A binder for this site has to satisfy the backbone of an exposed strand edge and cover scattered hydrophobic side chains, while accommodating the lysines and glutamates around them. The target is a ubiquitin Mut7-C domain-containing protein from a marine sediment metagenome, and the binder is a 119-residue nanobody. All structures here are predicted, and each effect on binding is a computed judgment of the modelled interface, not a measurement.

Target: MKIKVHLFGKLKELFQEEKSGDSYCIVINAKHQDTIQDVIKKIGISPKEISHAFLNHQYSSLDRKAKDKARLALFGRDMALIYGQYFPKIKD

Starting nanobody: QVQLVESGGGLVQAGGSLRLSCGASGTIISLFQMGWYRQASGKQRELVASISDDDTEVYADSVKGRFTISRDNAKNTVYLQMNSLKPEDTAVYYCKALRLTDDGREPYWGQGTQVTVSS

Numbering is sequential along each chain, with no antibody scheme. At the start, the nanobody's Glu57, Tyr59 and Asp61 pair backbones with the target's strand, and its framework meets target Leu14, Phe15 and the following loop. CDR2 also reaches target Lys42, while CDR3 lies by target Gly44 and Glu49. Each round mutates the best design so far, called the parent.

In the F32Y/R99D variant of round 1, the binder's hold on the target is predicted to be far weaker. Neither Phe32 in CDR1 nor Arg99 in CDR3 steadily touches the target in the parent, yet the variant has no reliable bound position. The added hydroxyl or reversed charge may disturb the binder's loops, but the contacts offer no explanation.

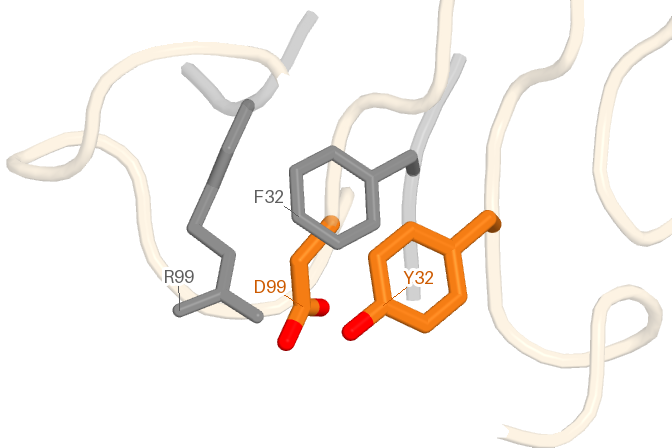
The F32Y/R99D sites, with old side chains gray and new ones orange; target residues, blue in close-ups, are too distant to appear. Throughout, dashed lines are the polar contacts of just the one model drawn; the discussion ignores those that don't recur across predictions.

Round 2 sets R105P against the parent, and its predicted binding is far inferior. Arg105 in CDR3 rests against target Leu14 and forms a salt bridge with target Glu49. Proline has neither the reach nor the charge and also constrains the backbone, which may be why the variant cannot be placed with confidence.

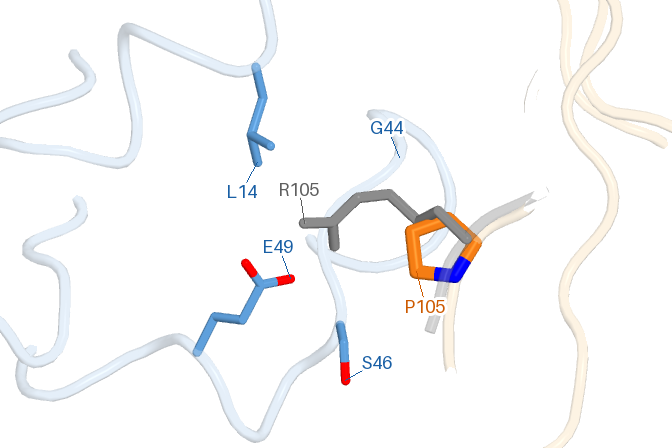
R105P laid onto the parent's pose, beside target Leu14, Gly44, Ser46 and Glu49.

The Q33I variant of round 3 is expected to associate more readily than the parent and is carried forward. Gln33 in CDR1 only grazes target Lys41 through Gly44, and isoleucine brushes the same stretch except Ile43. A nonpolar side chain may suit the aliphatic stems of these lysines, though the contacts do not clearly explain the gain. Elsewhere, binder Asp54 loses its backbone hydrogen bond to target Lys31, and binder Asp61 lets go of target Cys25.

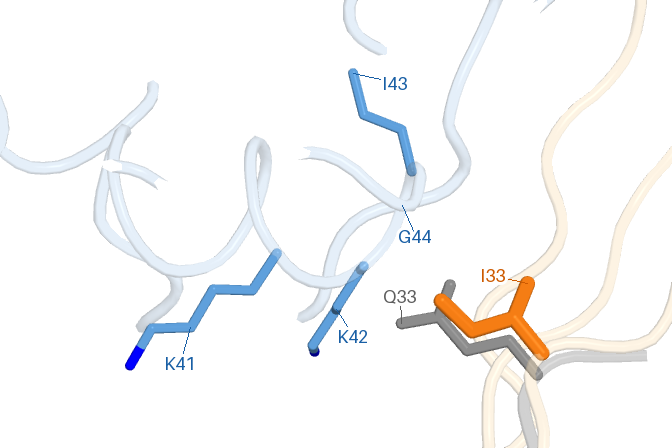
Q33I with target Lys41, Lys42, Ile43 and Gly44.

With I33T/D54R in round 4, the modelled hold is much weaker, and no dependable complex emerges. Threonine makes binder position 33 more polar, while arginine puts a positive charge where Asp54 in CDR2 forms a salt bridge with target Lys42. Repulsion is plausible, but the two mutations cannot be separated.

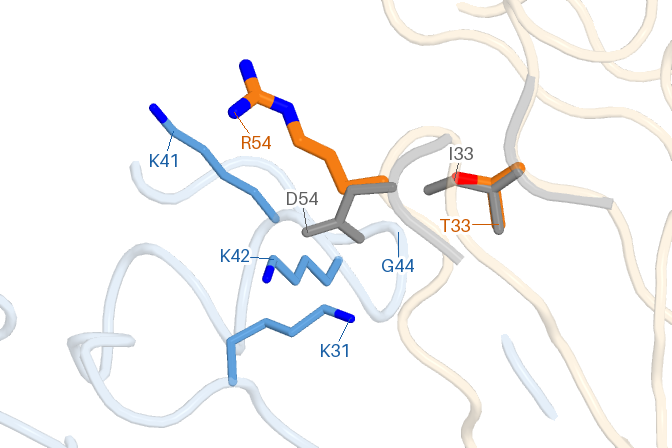
I33T/D54R laid onto the parent's pose, near target Lys31, Lys41, Lys42 and Gly44.

Round 5 compares T56W with the parent and finds its computed binding far poorer. Thr56 in CDR2 nestles against target Ile28 and Lys42 and hydrogen-bonds to the lysine. Tryptophan removes the hydroxyl and is probably too bulky for this space; the variant has no well-defined placement.

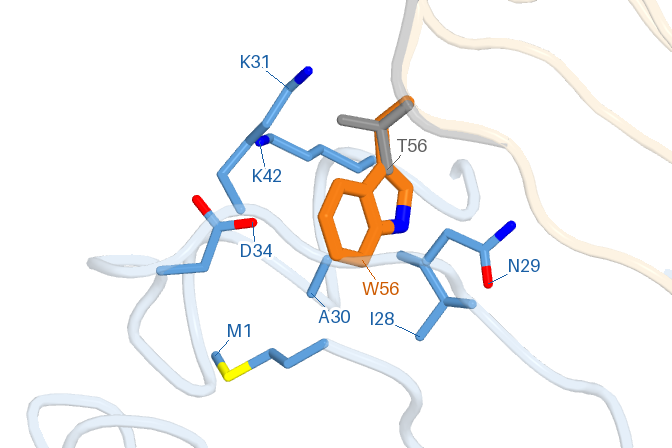
T56W laid onto the parent's pose, among target residues including Ile28, Asn29, Lys31 and Lys42.

In round 6, L98S is predicted to associate far less readily than the parent. Leu98 in CDR3 lies against target Gly44, and with serine the bound arrangement becomes uncertain. So short a side chain may support the loop poorly, an effect that could matter more than the contact itself.

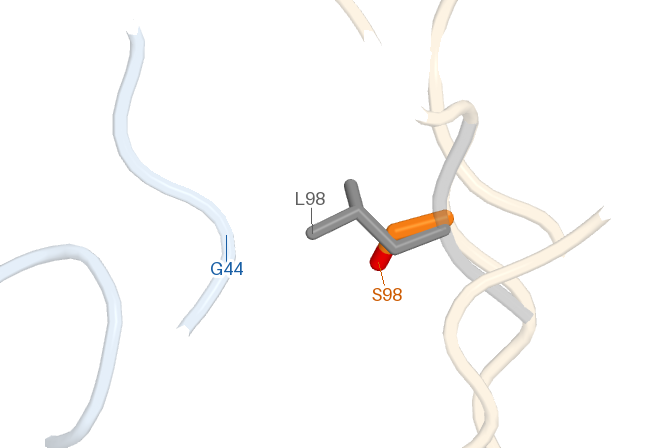
L98S laid onto the parent's pose, next to target Gly44.

In round 7's I28S/L31P variant, the predicted hold is stronger, and both mutations join Q33I in the parent. Neither CDR1 position steadily contacts the target before or after, but binder Asp54 regains its backbone hydrogen bond to target Lys31 and also leans on that residue. The benefit looks indirect, perhaps through loop shape, and cannot be assigned to either mutation alone.

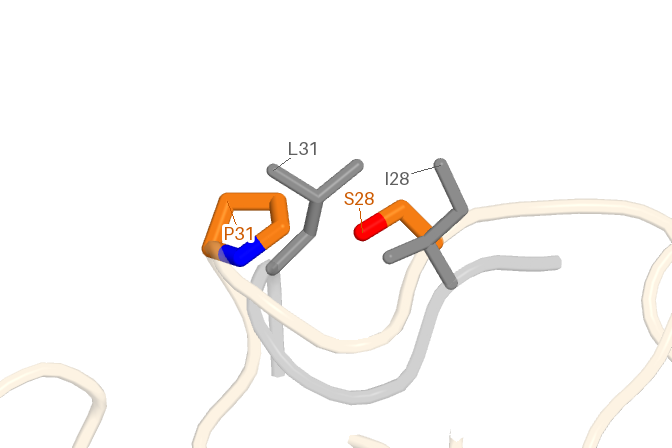
The binder's I28S/L31P sites, with no target residue near enough to draw.

When L100A is set against the parent in round 8, its modelled binding is far inferior. Leu100 in CDR3 covers target Lys41, Gly44 and Ile45. Alanine's methyl group probably cannot span that patch, and the variant finds no convincing position on the target.

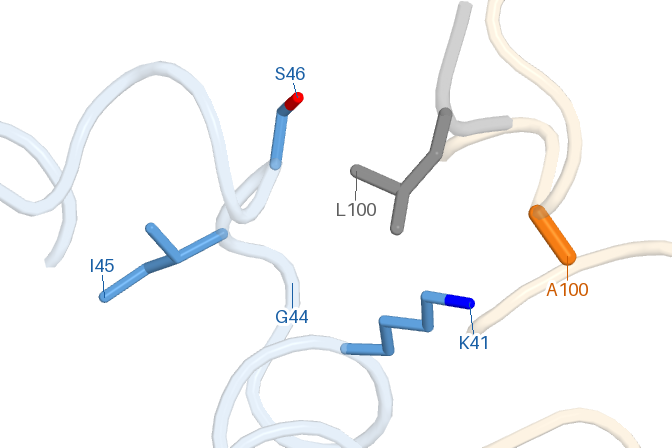
L100A laid onto the parent's pose, with target Lys41, Gly44, Ile45 and Ser46.

Round 9's S52T variant is expected to associate about as readily as the parent and is not kept. Serine and threonine, both small hydroxyl residues, each sit against target Lys42 from CDR2. Binder Glu46 and Asp61 gain contacts with target Gln16 and Cys25, while binder Gln44, Asp54 and Leu98 give up contacts with target Glu18, Lys31 and Gly44, respectively. These shifts may roughly cancel.

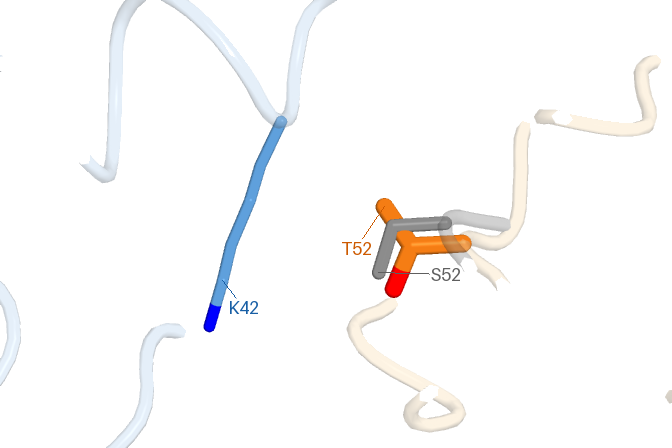
S52T beside target Lys42.

With L98E in round 10, the computed hold is essentially unchanged, so the parent keeps leucine. Glutamate gives up the contact with target Gly44. Binder Tyr37 also loses its hydrogen bond to the backbone of target Leu14, while binder Asp54 gains packing against target Lys42. Touching Gly44 from position 98 thus seems dispensable, and glutamate's length may provide something that serine lacks.

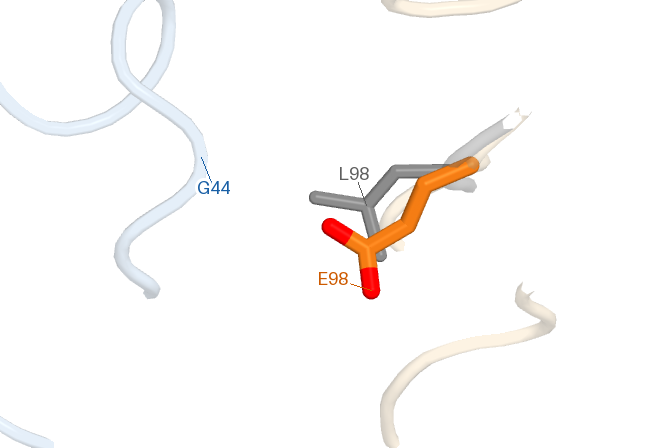
L98E and target Gly44.

Round 11 weighs D54E against the parent, and its predicted binding is far worse. Binder Asp54 contacts target Lys31 and forms the salt bridge with target Lys42. Glutamate keeps the charge but adds a methylene, and no trustworthy pose results, so negative charge alone is apparently not enough here.

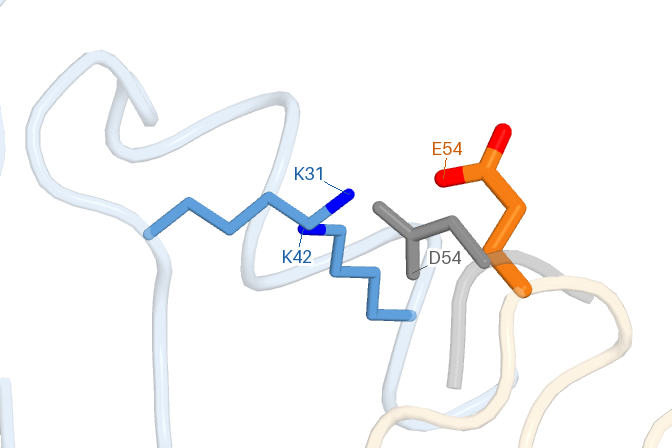
D54E with target Lys31 and Lys42.

The I33M/T56I variant of round 12 is modelled as associating far less readily, with its placement unresolved. In the parent, binder Ile33 now presses on target Lys42, and binder Thr56 hydrogen-bonds to that lysine while touching target Ile28. Loss of the hydroxyl would fit the T56W result too, but the longer, more flexible methionine may share the blame.

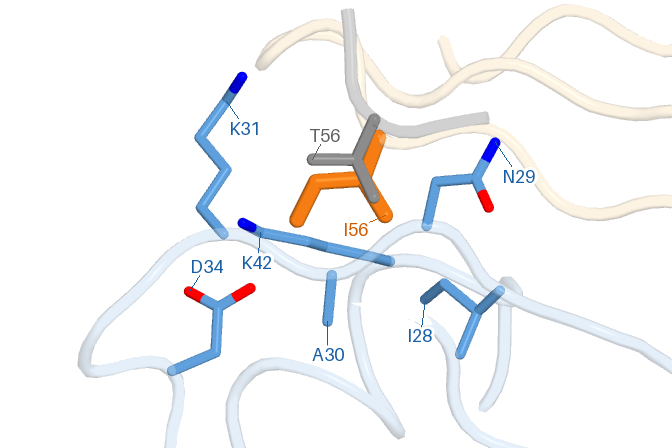
T56I laid onto the parent's pose, among target residues including Ile28, Asn29, Asp34 and Lys42.

In the L98R variant of round 13, the binder's hold is predicted to be much weaker. Arginine only skims target Gly44, and binder Arg105 loses both its packing with target Leu14 and its salt bridge to target Glu49. A new hydrogen bond from binder Glu57 to target Asn29 does not compensate. The added positive charge may push Arg105 out of place, which would fit the tolerance for glutamate.

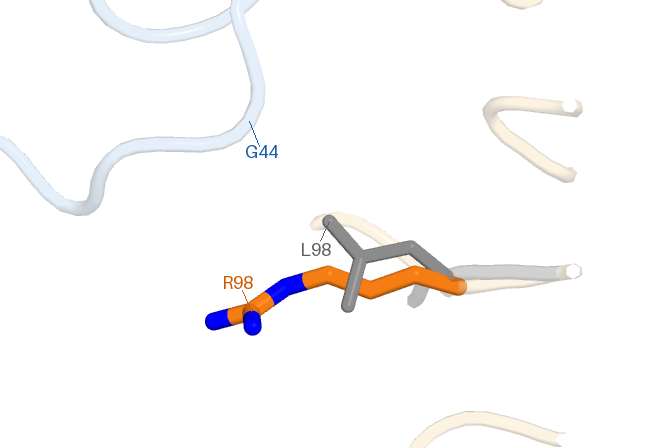
L98R near target Gly44.

Round 14 sets D54N against the parent, and its computed binding is far inferior, with no settled arrangement on the target. Asparagine is close to aspartate in size but cannot form the salt bridge with target Lys42. Together with D54E, this suggests that both charge and geometry matter in this parent.

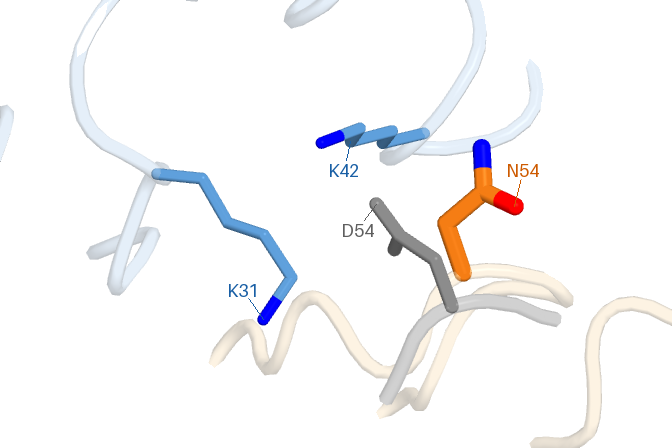
D54N laid onto the parent's pose, beside target Lys31 and Lys42.

In round 15, E106I is predicted to associate more readily and becomes the parent. Neither glutamate nor isoleucine at this CDR3 position makes a lasting target contact, and binder Asp61 loses a salt bridge with target Lys4, so the contacts do not explain the gain. Removing the charge or adding a branched side chain may steady the loop next to Arg105.

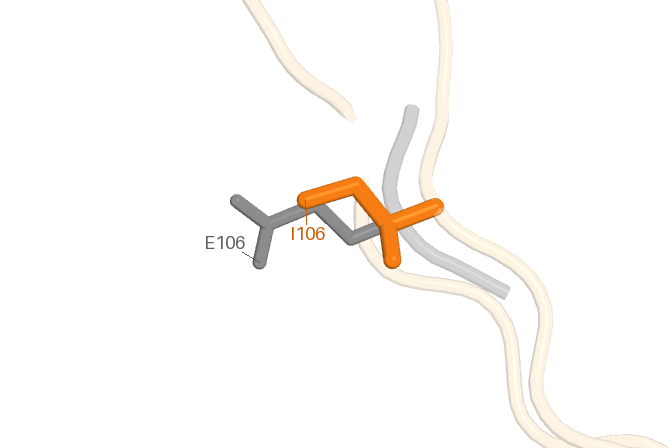
The E106I site, with no target residue close enough to show.

With D54Q/Y59W in round 16, the modelled hold is about the same, and the parent stays. Binder Gln54 trades the salt bridge for packing against target Lys42 and a backbone hydrogen bond to target Lys31. Trp59 in CDR2 keeps the backbone pairing with target Val27 and adds packing against target Lys2, Val27 and Asn29, while binder Ile33 loses its packing with target Lys42. The larger ring may offset a cost at position 54, or glutamine may simply be tolerated; neither mutation is tested alone.

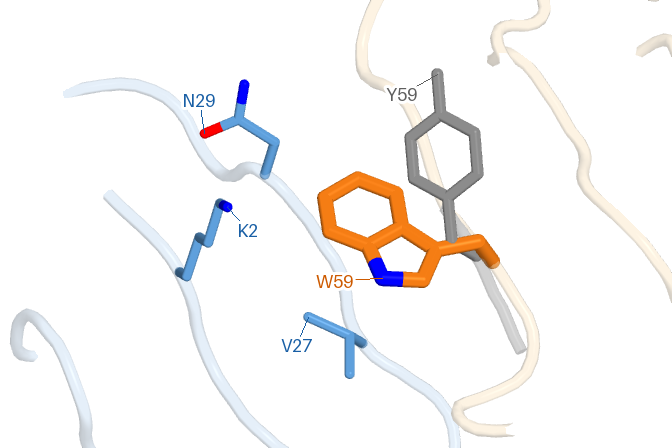
Y59W with target Lys2, Val27 and Asn29.

The best design overall is I28S/L31P/Q33I/E106I. It is predicted to bind far better than the starting nanobody, through a confidently modelled interface.

Final nanobody: QVQLVESGGGLVQAGGSLRLSCGASGTSISPFIMGWYRQASGKQRELVASISDDDTEVYADSVKGRFTISRDNAKNTVYLQMNSLKPEDTAVYYCKALRLTDDGRIPYWGQGTQVTVSS

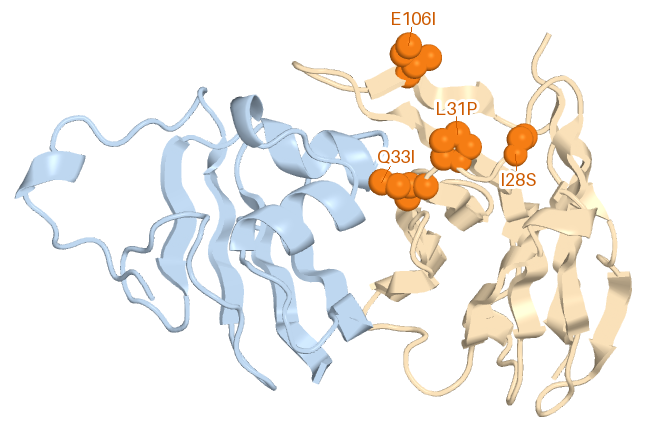
The whole final complex, with the target pale blue, the binder pale orange and the I28S/L31P/Q33I/E106I side chains as orange spheres.

For this target, the predictions favor a binder that pairs backbones through Glu57 and Tyr59 with target Asn29 and Val27, and lays hydrophobic Val58 over target Ile26 and Ile28. Framework Tyr37 and Leu47 cover target Phe15, and framework Arg45 pairs with target Glu17, though these three go untested. Around target Lys42, the preferred binder residues are a nonpolar isoleucine at 33, a small hydroxyl residue at 52, threonine at 56 and aspartate at 54, where glutamine holds level in a variant that also carries Trp59. In CDR3, the predictions favor leucine at 100 to cover the patch around target Gly44, and arginine at 105 to reach target Leu14 and Glu49. Position 98 accepts leucine or glutamate.

They disfavor alanine at binder position 100, proline at 105, serine or arginine at 98, tryptophan at 56, and even the conservative swaps to glutamate or asparagine at 54. The predicted gains lie at the rim of the interface or outside it, in Ile33, the Ser28 and Pro31 pair, and Ile106, although F32Y/R99D shows that residues without target contacts are not always safe to change.